The target is a response regulator receiver protein from Sphingobacteriaceae: MSKKIIVIEDNHDILDMIAYILEDEGYQVISSLNSEPLEDVENHKPNLILLDDWLPDSYGHDLCRELKASPATAHIPVLLISSVRNLQEIALECNADGFIRKPFDIEYLISTVRHHLDVKPLETSGH

The starting binder is a nanobody: EVQLVESGGGLVQAGGSLRLSCVASGIDLRFSAVAWYRQPPGNERDWVATIQDEYTEYADSVKGRFTVSRDNAKNTLYLQMNSLEPEDTATYYCWDFFNNIWGQGTLVTVSS

Backbone model:
Amino acid sequence: MSKKIIVIEDNHDILDMIAYILEDEGYQVISSLNSEPLEDVENHKPNLILLDDWLPDSYGHDLCRELKASPATAHIPVLLISSVRNLQEIALECNADGFIRKPFDIEYLISTVRHHLDVKPLETSGH
Amino acid sequence: EVQLVESGGGLVQAGGSLRLSCVASGIDLRFSAVAWYRQPPGNERDWVATIQDEYTEYADSVKGRFTVSRDNAKNTLYLQMNSLEPEDTATYYCWDFFNNIWGQGTLVTVSS
Repeated sequence: MSKKIIVIEDNHDILDMIAYILEDEGYQVISSLNSEPLEDVENHKPNLILLDDWLPDSYGHDLCRELKASPATAHIPVLLISSVRNLQEIALECNADGFIRKPFDIEYLISTVRHHLDVKPLETSGH
Repeated sequence: EVQLVESGGGLVQAGGSLRLSCVASGIDLRFSAVAWYRQPPGNERDWVATIQDEYTEYADSVKGRFTVSRDNAKNTLYLQMNSLEPEDTATYYCWDFFNNIWGQGTLVTVSS
């Protein structure tokens, strides 16, 4: 069963590129130019959220903080994607699981997403 | 198991240079976000430098004097410290953001 990723990025060309790369890796991608899919994240049931920090309707780090504060969504890995200065500190302060600077290397994006989608066994090996 | 081990700390006079190493196991540093932090005596840990992919970033206090680098073949993170000042005295730690793993630290003492 393929993993589902929400990608939120307000630049249409960057969003299309990320979606293409991730779909080519076999993921299901829910792409959006704004934060609207996060209003219904429990119905989407994503395995990971890629989130631009500068959005027309909000800051991604504020949305990340909200997702991590809610028991229903706190388990979902969130990666911030941005060109902003001090992205690491922003990610730490909002409890993001990772971050990716723009512009990014394609292999780095794929590897980082794969890392955060890997599920460790909770007991004995269950995969 | 992910493990980070720092080395290369020591006593150095002001104006001197020192290179710290952080050897990683259980993780590929090419595809992580790894950083140097330092903890001066009696103070909290302060961010020093980060390398992620091909990007490097530095705290203002060390910019131009310190260089972070990664040797992918040895899976080792380096911190080259030049023009050391007494205020650089601290225990230096490497840290991996994605796994939230710290090394044990290596002490750097800069004497006047």

The site on the target centres on a strand, Gly98 to Arg101, and the loop that follows, Lys102 to Asp105. Flanking them are helices bearing Gln88, Ala91 and Leu92 on one side and Glu107, Tyr108, Ser111, Thr112, His115 and His116 on the other. All structures and outcomes here are computed rather than measured.

Numbering is sequential along each chain, with no antibody scheme applied. Replacements are always in the binder, and each variant is made from and compared with the best design so far.

## Variant 1

In CDR1, Phe31 packs against the target's Glu107, Tyr108 and Ser111, and Ala33 against its Phe99. Tyr55 in CDR2 contacts target Arg101 and Pro103, while Asn99 in CDR3 grazes target His115. Does p.Phe31Tyr + p.Ala33Pro + p.Tyr55Val + p.Asn99Gly hurt binding?

Yes, predicted binding is far worse, and no reliable complex emerges. The blame cannot be assigned to any one replacement.

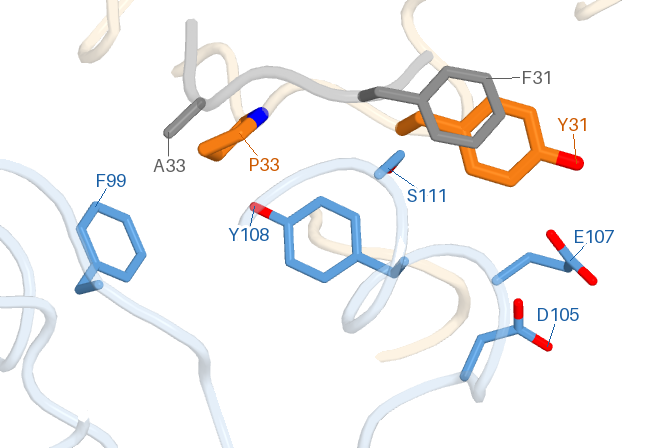
Binder p.Phe31Tyr and p.Ala33Pro near target Phe99, Glu107 and Tyr108, with old side chains gray, new ones orange and target residues blue. Here and below, any dashes link polar atoms that lie close in one sampled model; the discussion ignores those that don't recur across predictions.

## Variant 2

Ser32 in CDR1 makes a backbone hydrogen bond to target Tyr108. Does p.Ser32Met leave affinity intact?

Predicted affinity actually increases, making this the best design so far. Methionine keeps the bond and reaches target His115, which also gains a hydrogen bond from binder Asn99, although binder Phe98 loses touch with Tyr108. The added contact with His115 may explain the gain.

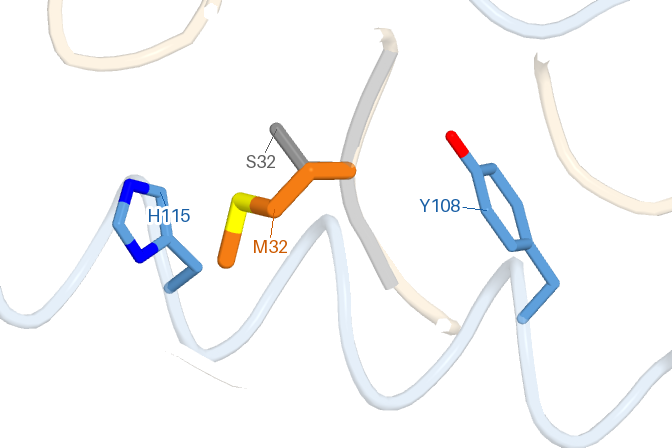
Binder p.Ser32Met with target Tyr108 and His115.

## Variant 3

Tyr55 lies against target Arg101 and Pro103, hydrogen-bonding to the proline's backbone. Phe98 in CDR3 rests on target Gly98, Thr112 and His116. Should p.Tyr55Thr + p.Phe98Leu bind worse?

Yes, it is predicted to bind much worse, with no dependable placement. Both replacements remove an aromatic ring, and either loss could matter.

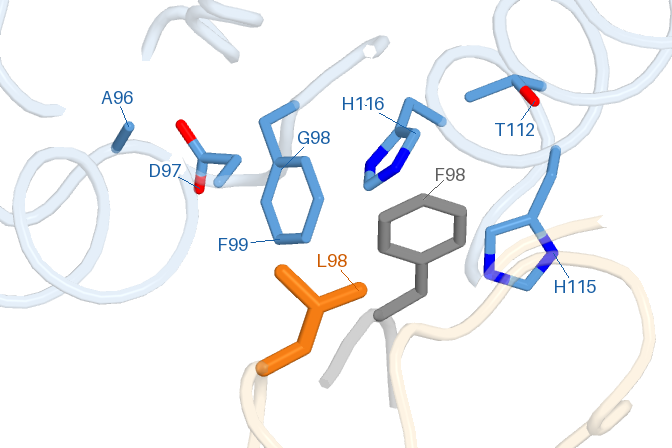
Binder p.Phe98Leu with target Gly98, Thr112 and His116.

## Variant 4

Phe31 sits on the target's Tyr108 helix. In CDR3, Trp95 touches target Leu92, Phe97 nestles among target Gln88, Ala91, Leu92 and Asp97 to Phe99, and Asn99 hydrogen-bonds to target His115. Is p.Phe31Val + p.Trp95Asp + p.Phe97Leu + p.Asn99Phe better, worse or a tie?

Far worse, by prediction, and its position is uncertain. Stripping out aromatic rings and putting a charge beside Leu92 are both plausible causes.

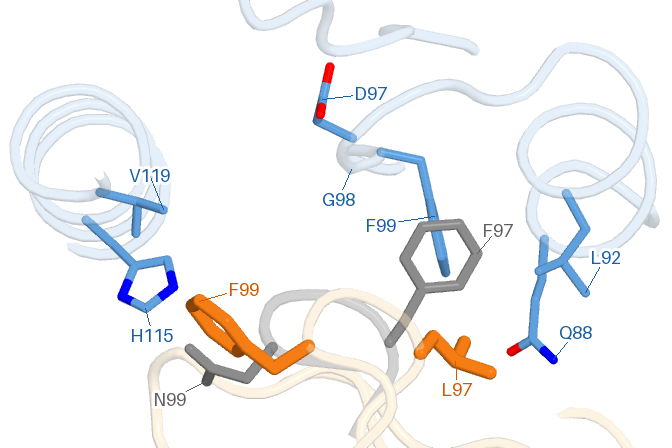
Binder p.Phe97Leu and p.Asn99Phe, overlaid on the earlier design's pose, with target Leu92, Phe99 and His115.

## Variant 5

Phe31 covers target Glu107, Tyr108 and Ser111. Does p.Phe31Pro alone hurt binding?

Yes, modelled binding falls sharply, and the binder finds no convincing fit. Proline removes the broad ring and constrains the backbone, so lost packing or a distorted CDR1 could be responsible.

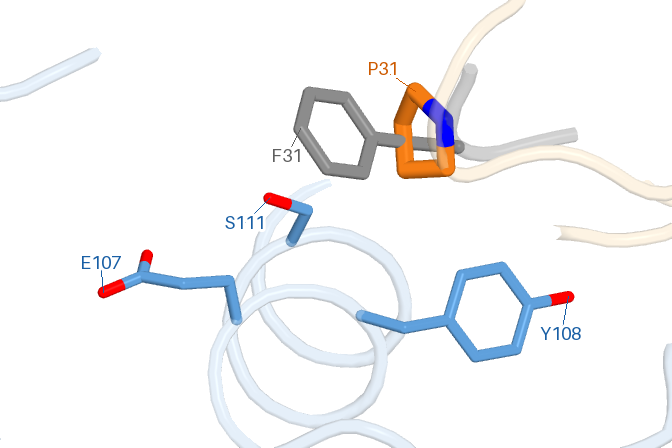
Binder p.Phe31Pro with target Glu107, Tyr108 and Ser111.

## Variant 6

In CDR2, Gln52 hydrogen-bonds to the target's Phe99 backbone and Tyr108, and Asp53 leans on Tyr108. Phe31 and Phe98 both pack on that tyrosine's helix. Does p.Phe31Tyr + p.Gln52Leu + p.Asp53Gly + p.Phe98Trp leave affinity intact?

No, predicted affinity drops steeply, leaving no trustworthy structure. Leucine cannot make glutamine's side-chain hydrogen bonds, but that is only one possible cause.

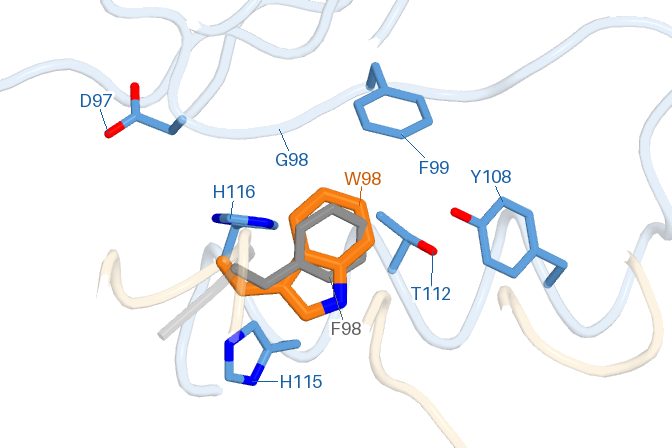
Binder p.Phe98Trp with target Gly98, Tyr108, Thr112 and His116.

## Variant 7

Ala33 touches target Phe99, as does Phe97 from its pocket beside target Ala91 and Leu92. Should p.Ala33Leu + p.Phe97Tyr bind worse?

Yes, it is expected to bind far worse, and cannot be placed reliably. Both side chains grow, so crowding around Phe99 is a reasonable guess.

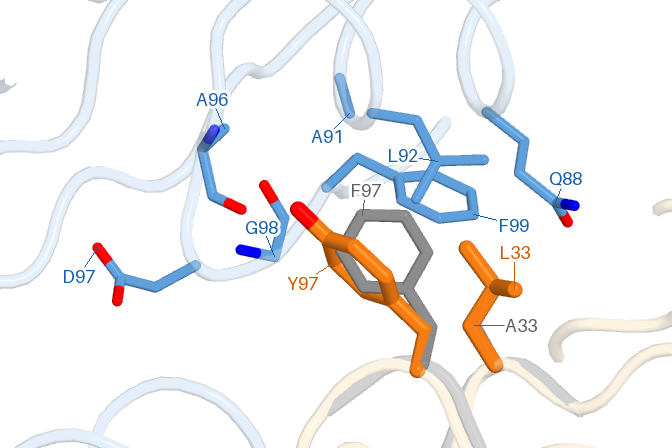
Binder p.Phe97Tyr and p.Ala33Leu, overlaid on the earlier design's pose, with target Ala91, Leu92 and Phe99.

## Variant 8

Phe31 contacts target Tyr108, Ala33 target Phe99, Tyr55 target Arg101 and Pro103, and Phe98 target Gly98, Thr112 and His116. Where does p.Phe31Leu + p.Ala33Met + p.Tyr55Phe + p.Phe98Tyr land: better, worse or tied?

Much worse in the prediction, without a settled binding mode. Although every position stays hydrophobic or aromatic, the combination fails, suggesting that shape matters too.

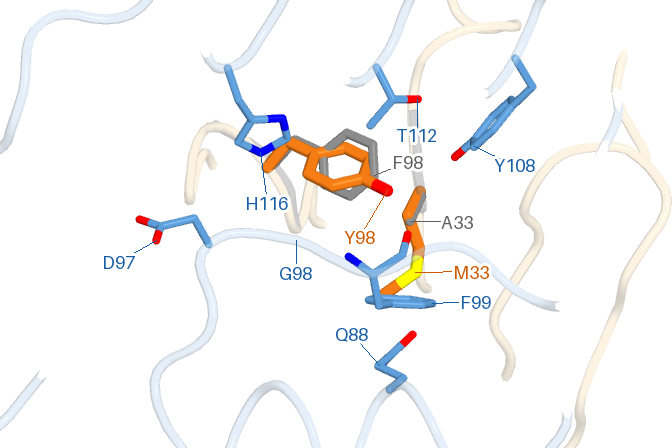
Binder p.Phe98Tyr and p.Ala33Met, overlaid on the earlier design's pose, with target Gly98, Phe99 and Tyr108.

## Variant 9

Asp53 in CDR2 packs against target Tyr108. Does p.Asp53Glu hurt binding?

No, it is predicted to help, and it is carried forward. Glutamate keeps that contact, reaches target Phe104 and hydrogen-bonds to the target's Asp105 backbone. Binder Gln52 also gains a bond to the target's Arg101 backbone. The extra reach apparently outweighs having a negative charge near Asp105.

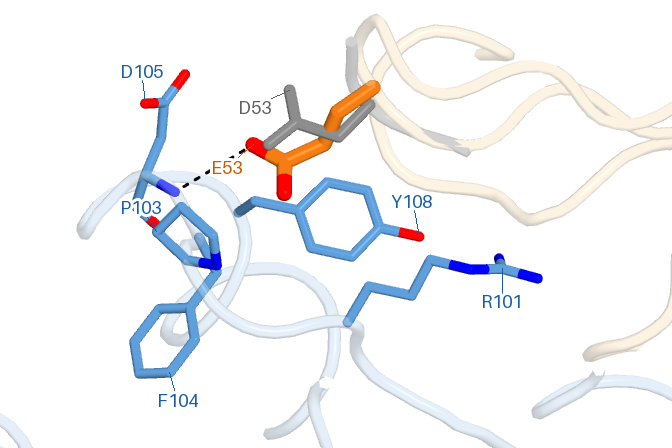
Binder p.Asp53Glu with target Phe104, Asp105 and Tyr108.

## Variant 10

Tyr55 now rests on target Arg101. Does p.Tyr55Ile leave affinity intact?

No, computed affinity falls a long way, and no credible complex forms. A flat ring can lie along an arginine, something branched, nonpolar isoleucine probably does poorly.

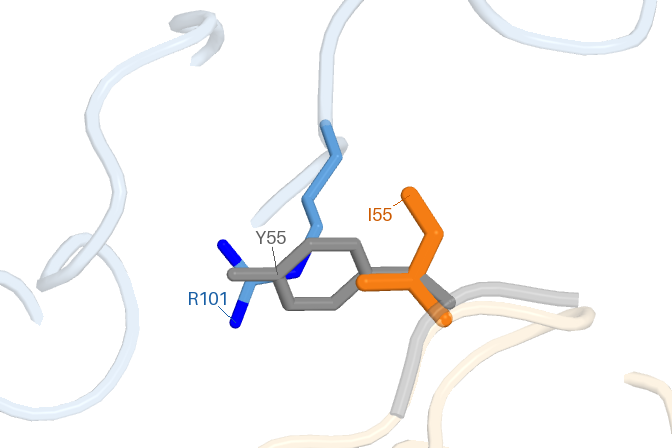
Binder p.Tyr55Ile with target Arg101.

## Variant 11

Phe31, Met32 and Glu53 all contact target Tyr108. Met32 also reaches target His115, Glu53 target Phe104 and Asp105, and Tyr55 target Arg101. Should p.Phe31Tyr + p.Met32Ser + p.Glu53Asn + p.Tyr55Asp bind worse?

Yes, far worse according to the prediction, which leaves its placement unresolved. Losing the ring at 55 and the reach at 53 may both contribute.

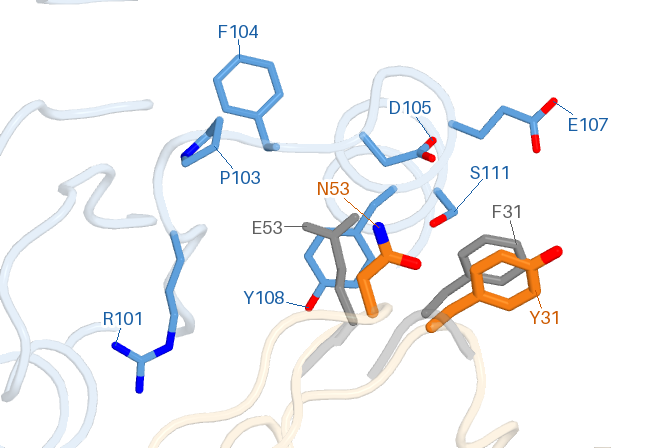
Binder p.Phe31Tyr and p.Glu53Asn with target Phe104, Asp105, Glu107 and Tyr108.

## Variant 12

Val34 in CDR1 has no lasting target contact. Glu53 packs on target Phe104 and Tyr108 and bonds to the backbone of target Asp105, close to its like charge. Is p.Val34Leu + p.Glu53Gln better, worse or a tie?

Better, by prediction, and both replacements are kept. Glutamine preserves glutamate's contacts without the charge, while Leu34 stays off the target. A salt bridge from binder Glu57 to target Arg101 is lost. Relief of repulsion is a likely explanation, though an indirect effect of Leu34 cannot be excluded.

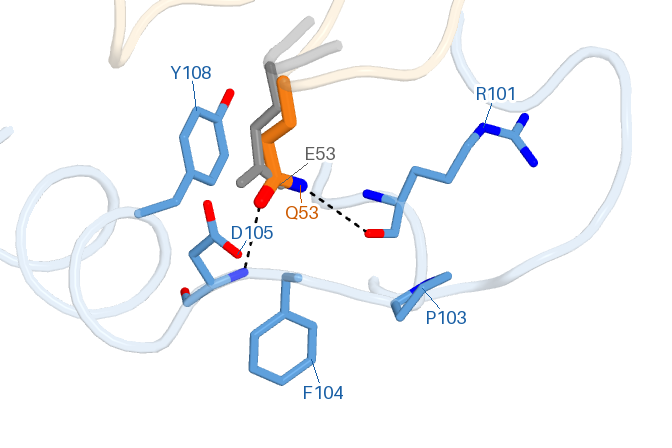
Binder p.Glu53Gln with target Phe104, Asp105 and Tyr108.

## Variant 13

Tyr55 still lies against target Arg101. Does p.Tyr55Asn hurt binding?

Yes, predicted binding weakens. Asparagine touches Arg101 and hydrogen-bonds to it, and binder Glu57 regains its salt bridge. These polar gains seem not to make up for the aromatic face, which isoleucine also lacked.

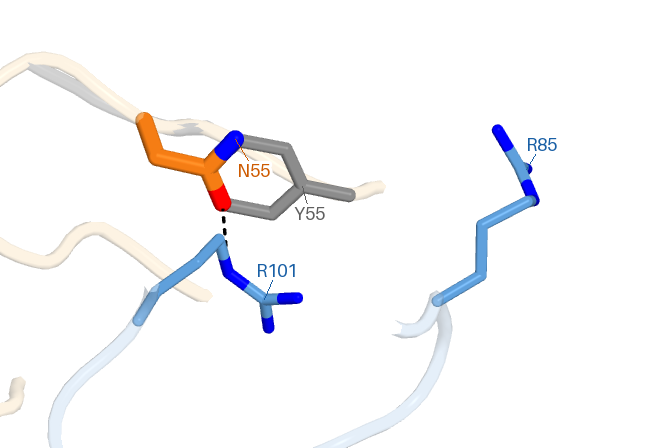
Binder p.Tyr55Asn with target Arg85 and Arg101.

## Variant 14

Gln53 contacts target Phe104, Tyr108 and the Asp105 backbone, while Asn99 only brushes target His115. Does p.Gln53Val + p.Asn99Leu leave affinity intact?

No, predicted affinity drops heavily, with no reliable arrangement. Valine lacks glutamine's length and polar tip, a plausible cause, but Leu99 may share the blame.

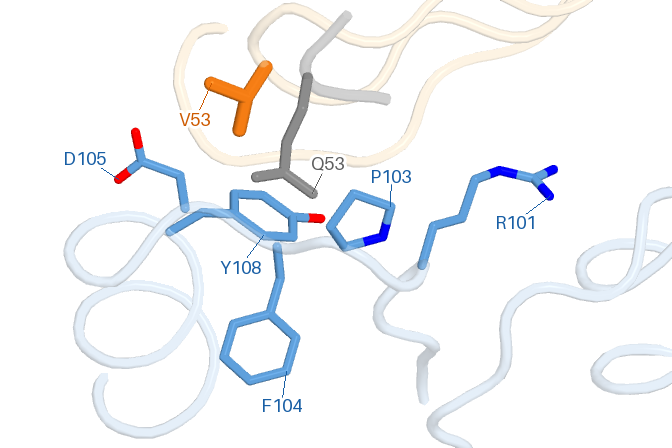
Binder p.Gln53Val with target Phe104, Asp105 and Tyr108.

## Variant 15

Arg30 in CDR1 skims target Tyr108, and Phe31 packs against it. Gln52 hydrogen-bonds to that tyrosine and the target's Phe99 and Arg101 backbone, while Asn99 grazes target His115. Should p.Arg30Ile + p.Phe31Ile + p.Gln52Leu + p.Asn99Arg bind worse?

Yes, it is expected to bind much worse, and its fit is undetermined. The ring at 31 and the hydrogen bonds at 52 disappear together, so their effects cannot be separated.

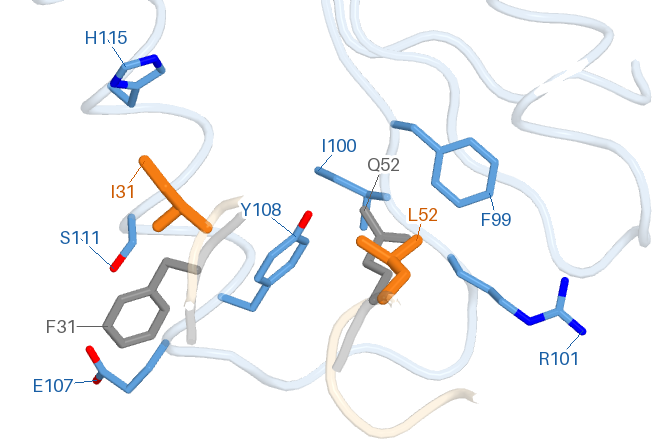
Binder p.Gln52Leu and p.Phe31Ile with target Phe99, Arg101 and Tyr108.

## Variant 16

Met32 retains its backbone hydrogen bond to target Tyr108 but no longer packs on target His115. Is p.Met32Ser better, worse or a tie?

A predicted tie, so the best design so far stands. Serine makes the same bond, and binder Phe98 regains contact with Tyr108. Methionine's earlier advantage seems to have depended on its surroundings.

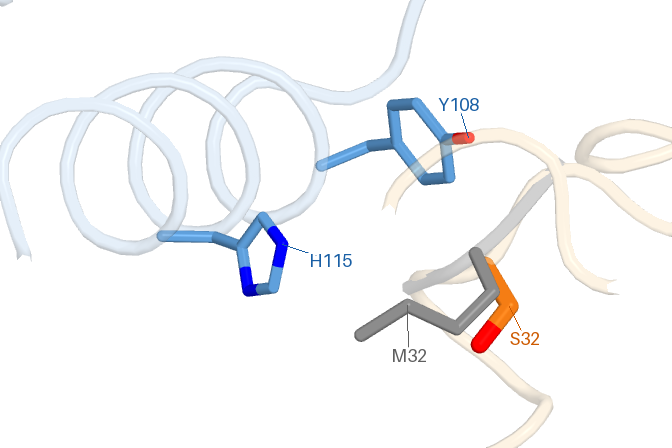
Binder p.Met32Ser with target Tyr108 and His115.

## Variant 17

Phe98 packs on target Gly98, Thr112 and His116. Does p.Phe98Tyr hurt binding?

Yes, modelled binding is worse. Yet tyrosine keeps those contacts, adds target Tyr108 and His115, and hydrogen-bonds to Tyr108 and the target's Phe99 backbone. The contacts do not explain the loss, though burying a hydroxyl may carry a cost.

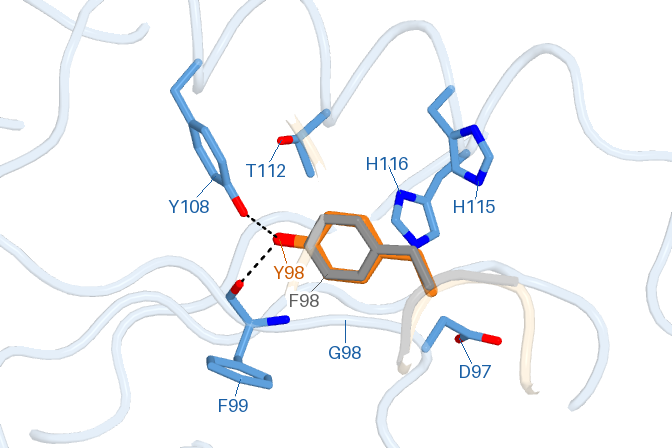
Binder p.Phe98Tyr with target Phe99, Tyr108, His115 and His116.

## Variant 18

Leu29 in CDR1 has no stable target contact, Arg30 skims target Tyr108, Met32 makes its backbone bond to that tyrosine, and Asn99 brushes target His115. Does p.Leu29Val + p.Arg30Val + p.Met32Ser + p.Asn99Asp leave affinity intact?

Predicted affinity actually rises, and all four replacements are kept. Asp99 hydrogen-bonds to His115, while contacts at 29, 30 and 32 are unchanged. Binder Tyr55 again bonds to the target's Pro103 backbone. Binder Glu57 trades a bond to the target's Asn86 backbone for packing on Arg85 and a salt bridge with Arg101. Aspartate suits a histidine partner, but its contribution is not isolated.

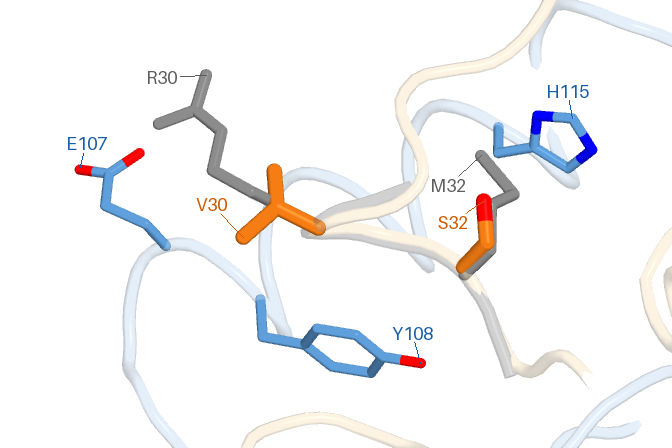
Binder p.Met32Ser and p.Arg30Val with target Glu107, Tyr108 and His115.

## What the target wants

Variant 18 is the best design overall, with a confidently modelled interface and far better predicted binding than the start. It carries p.Leu29Val + p.Arg30Val + p.Val34Leu + p.Asp53Gln + p.Asn99Asp, with position 32 back to serine.

Its sequence is: EVQLVESGGGLVQAGGSLRLSCVASGIDVVFSALAWYRQPPGNERDWVATIQQEYTEYADSVKGRFTVSRDNAKNTLYLQMNSLEPEDTATYYCWDFFDNIWGQGTLVTVSS

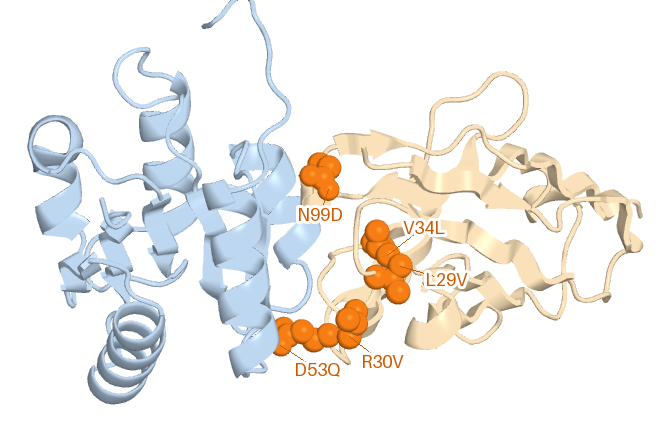
The final complex, with the target pale blue, the binder pale orange and side chains that differ from the start as orange spheres.

The predictions favor an aromatic core: binder Phe31 on the target's Tyr108 helix, Tyr55 along target Arg101 and Pro103, and Phe98 among target Gly98, Thr112 and His116. Single replacements support each of these. Binder Trp95 and Phe97 cover the patch around target Leu92, and small Ala33 meets target Phe99, though these three were only changed in combinations.

Around that core, they favor polar side chains long enough to reach the target's backbone, namely Gln52 and Gln53, with 53 probably best uncharged beside target Asp105. In the final model, binder Tyr37 and Thr50 hydrogen-bond to target Gln88, Glu57 pairs with target Arg101, and Asp99 with target His115. Position 32 accepts serine or methionine.

The predictions argue against proline at 31, isoleucine or asparagine at 55, and tyrosine at 98, even where a replacement adds hydrogen bonds. They also discourage changing several core residues at once, since every such variant is predicted to bind far worse.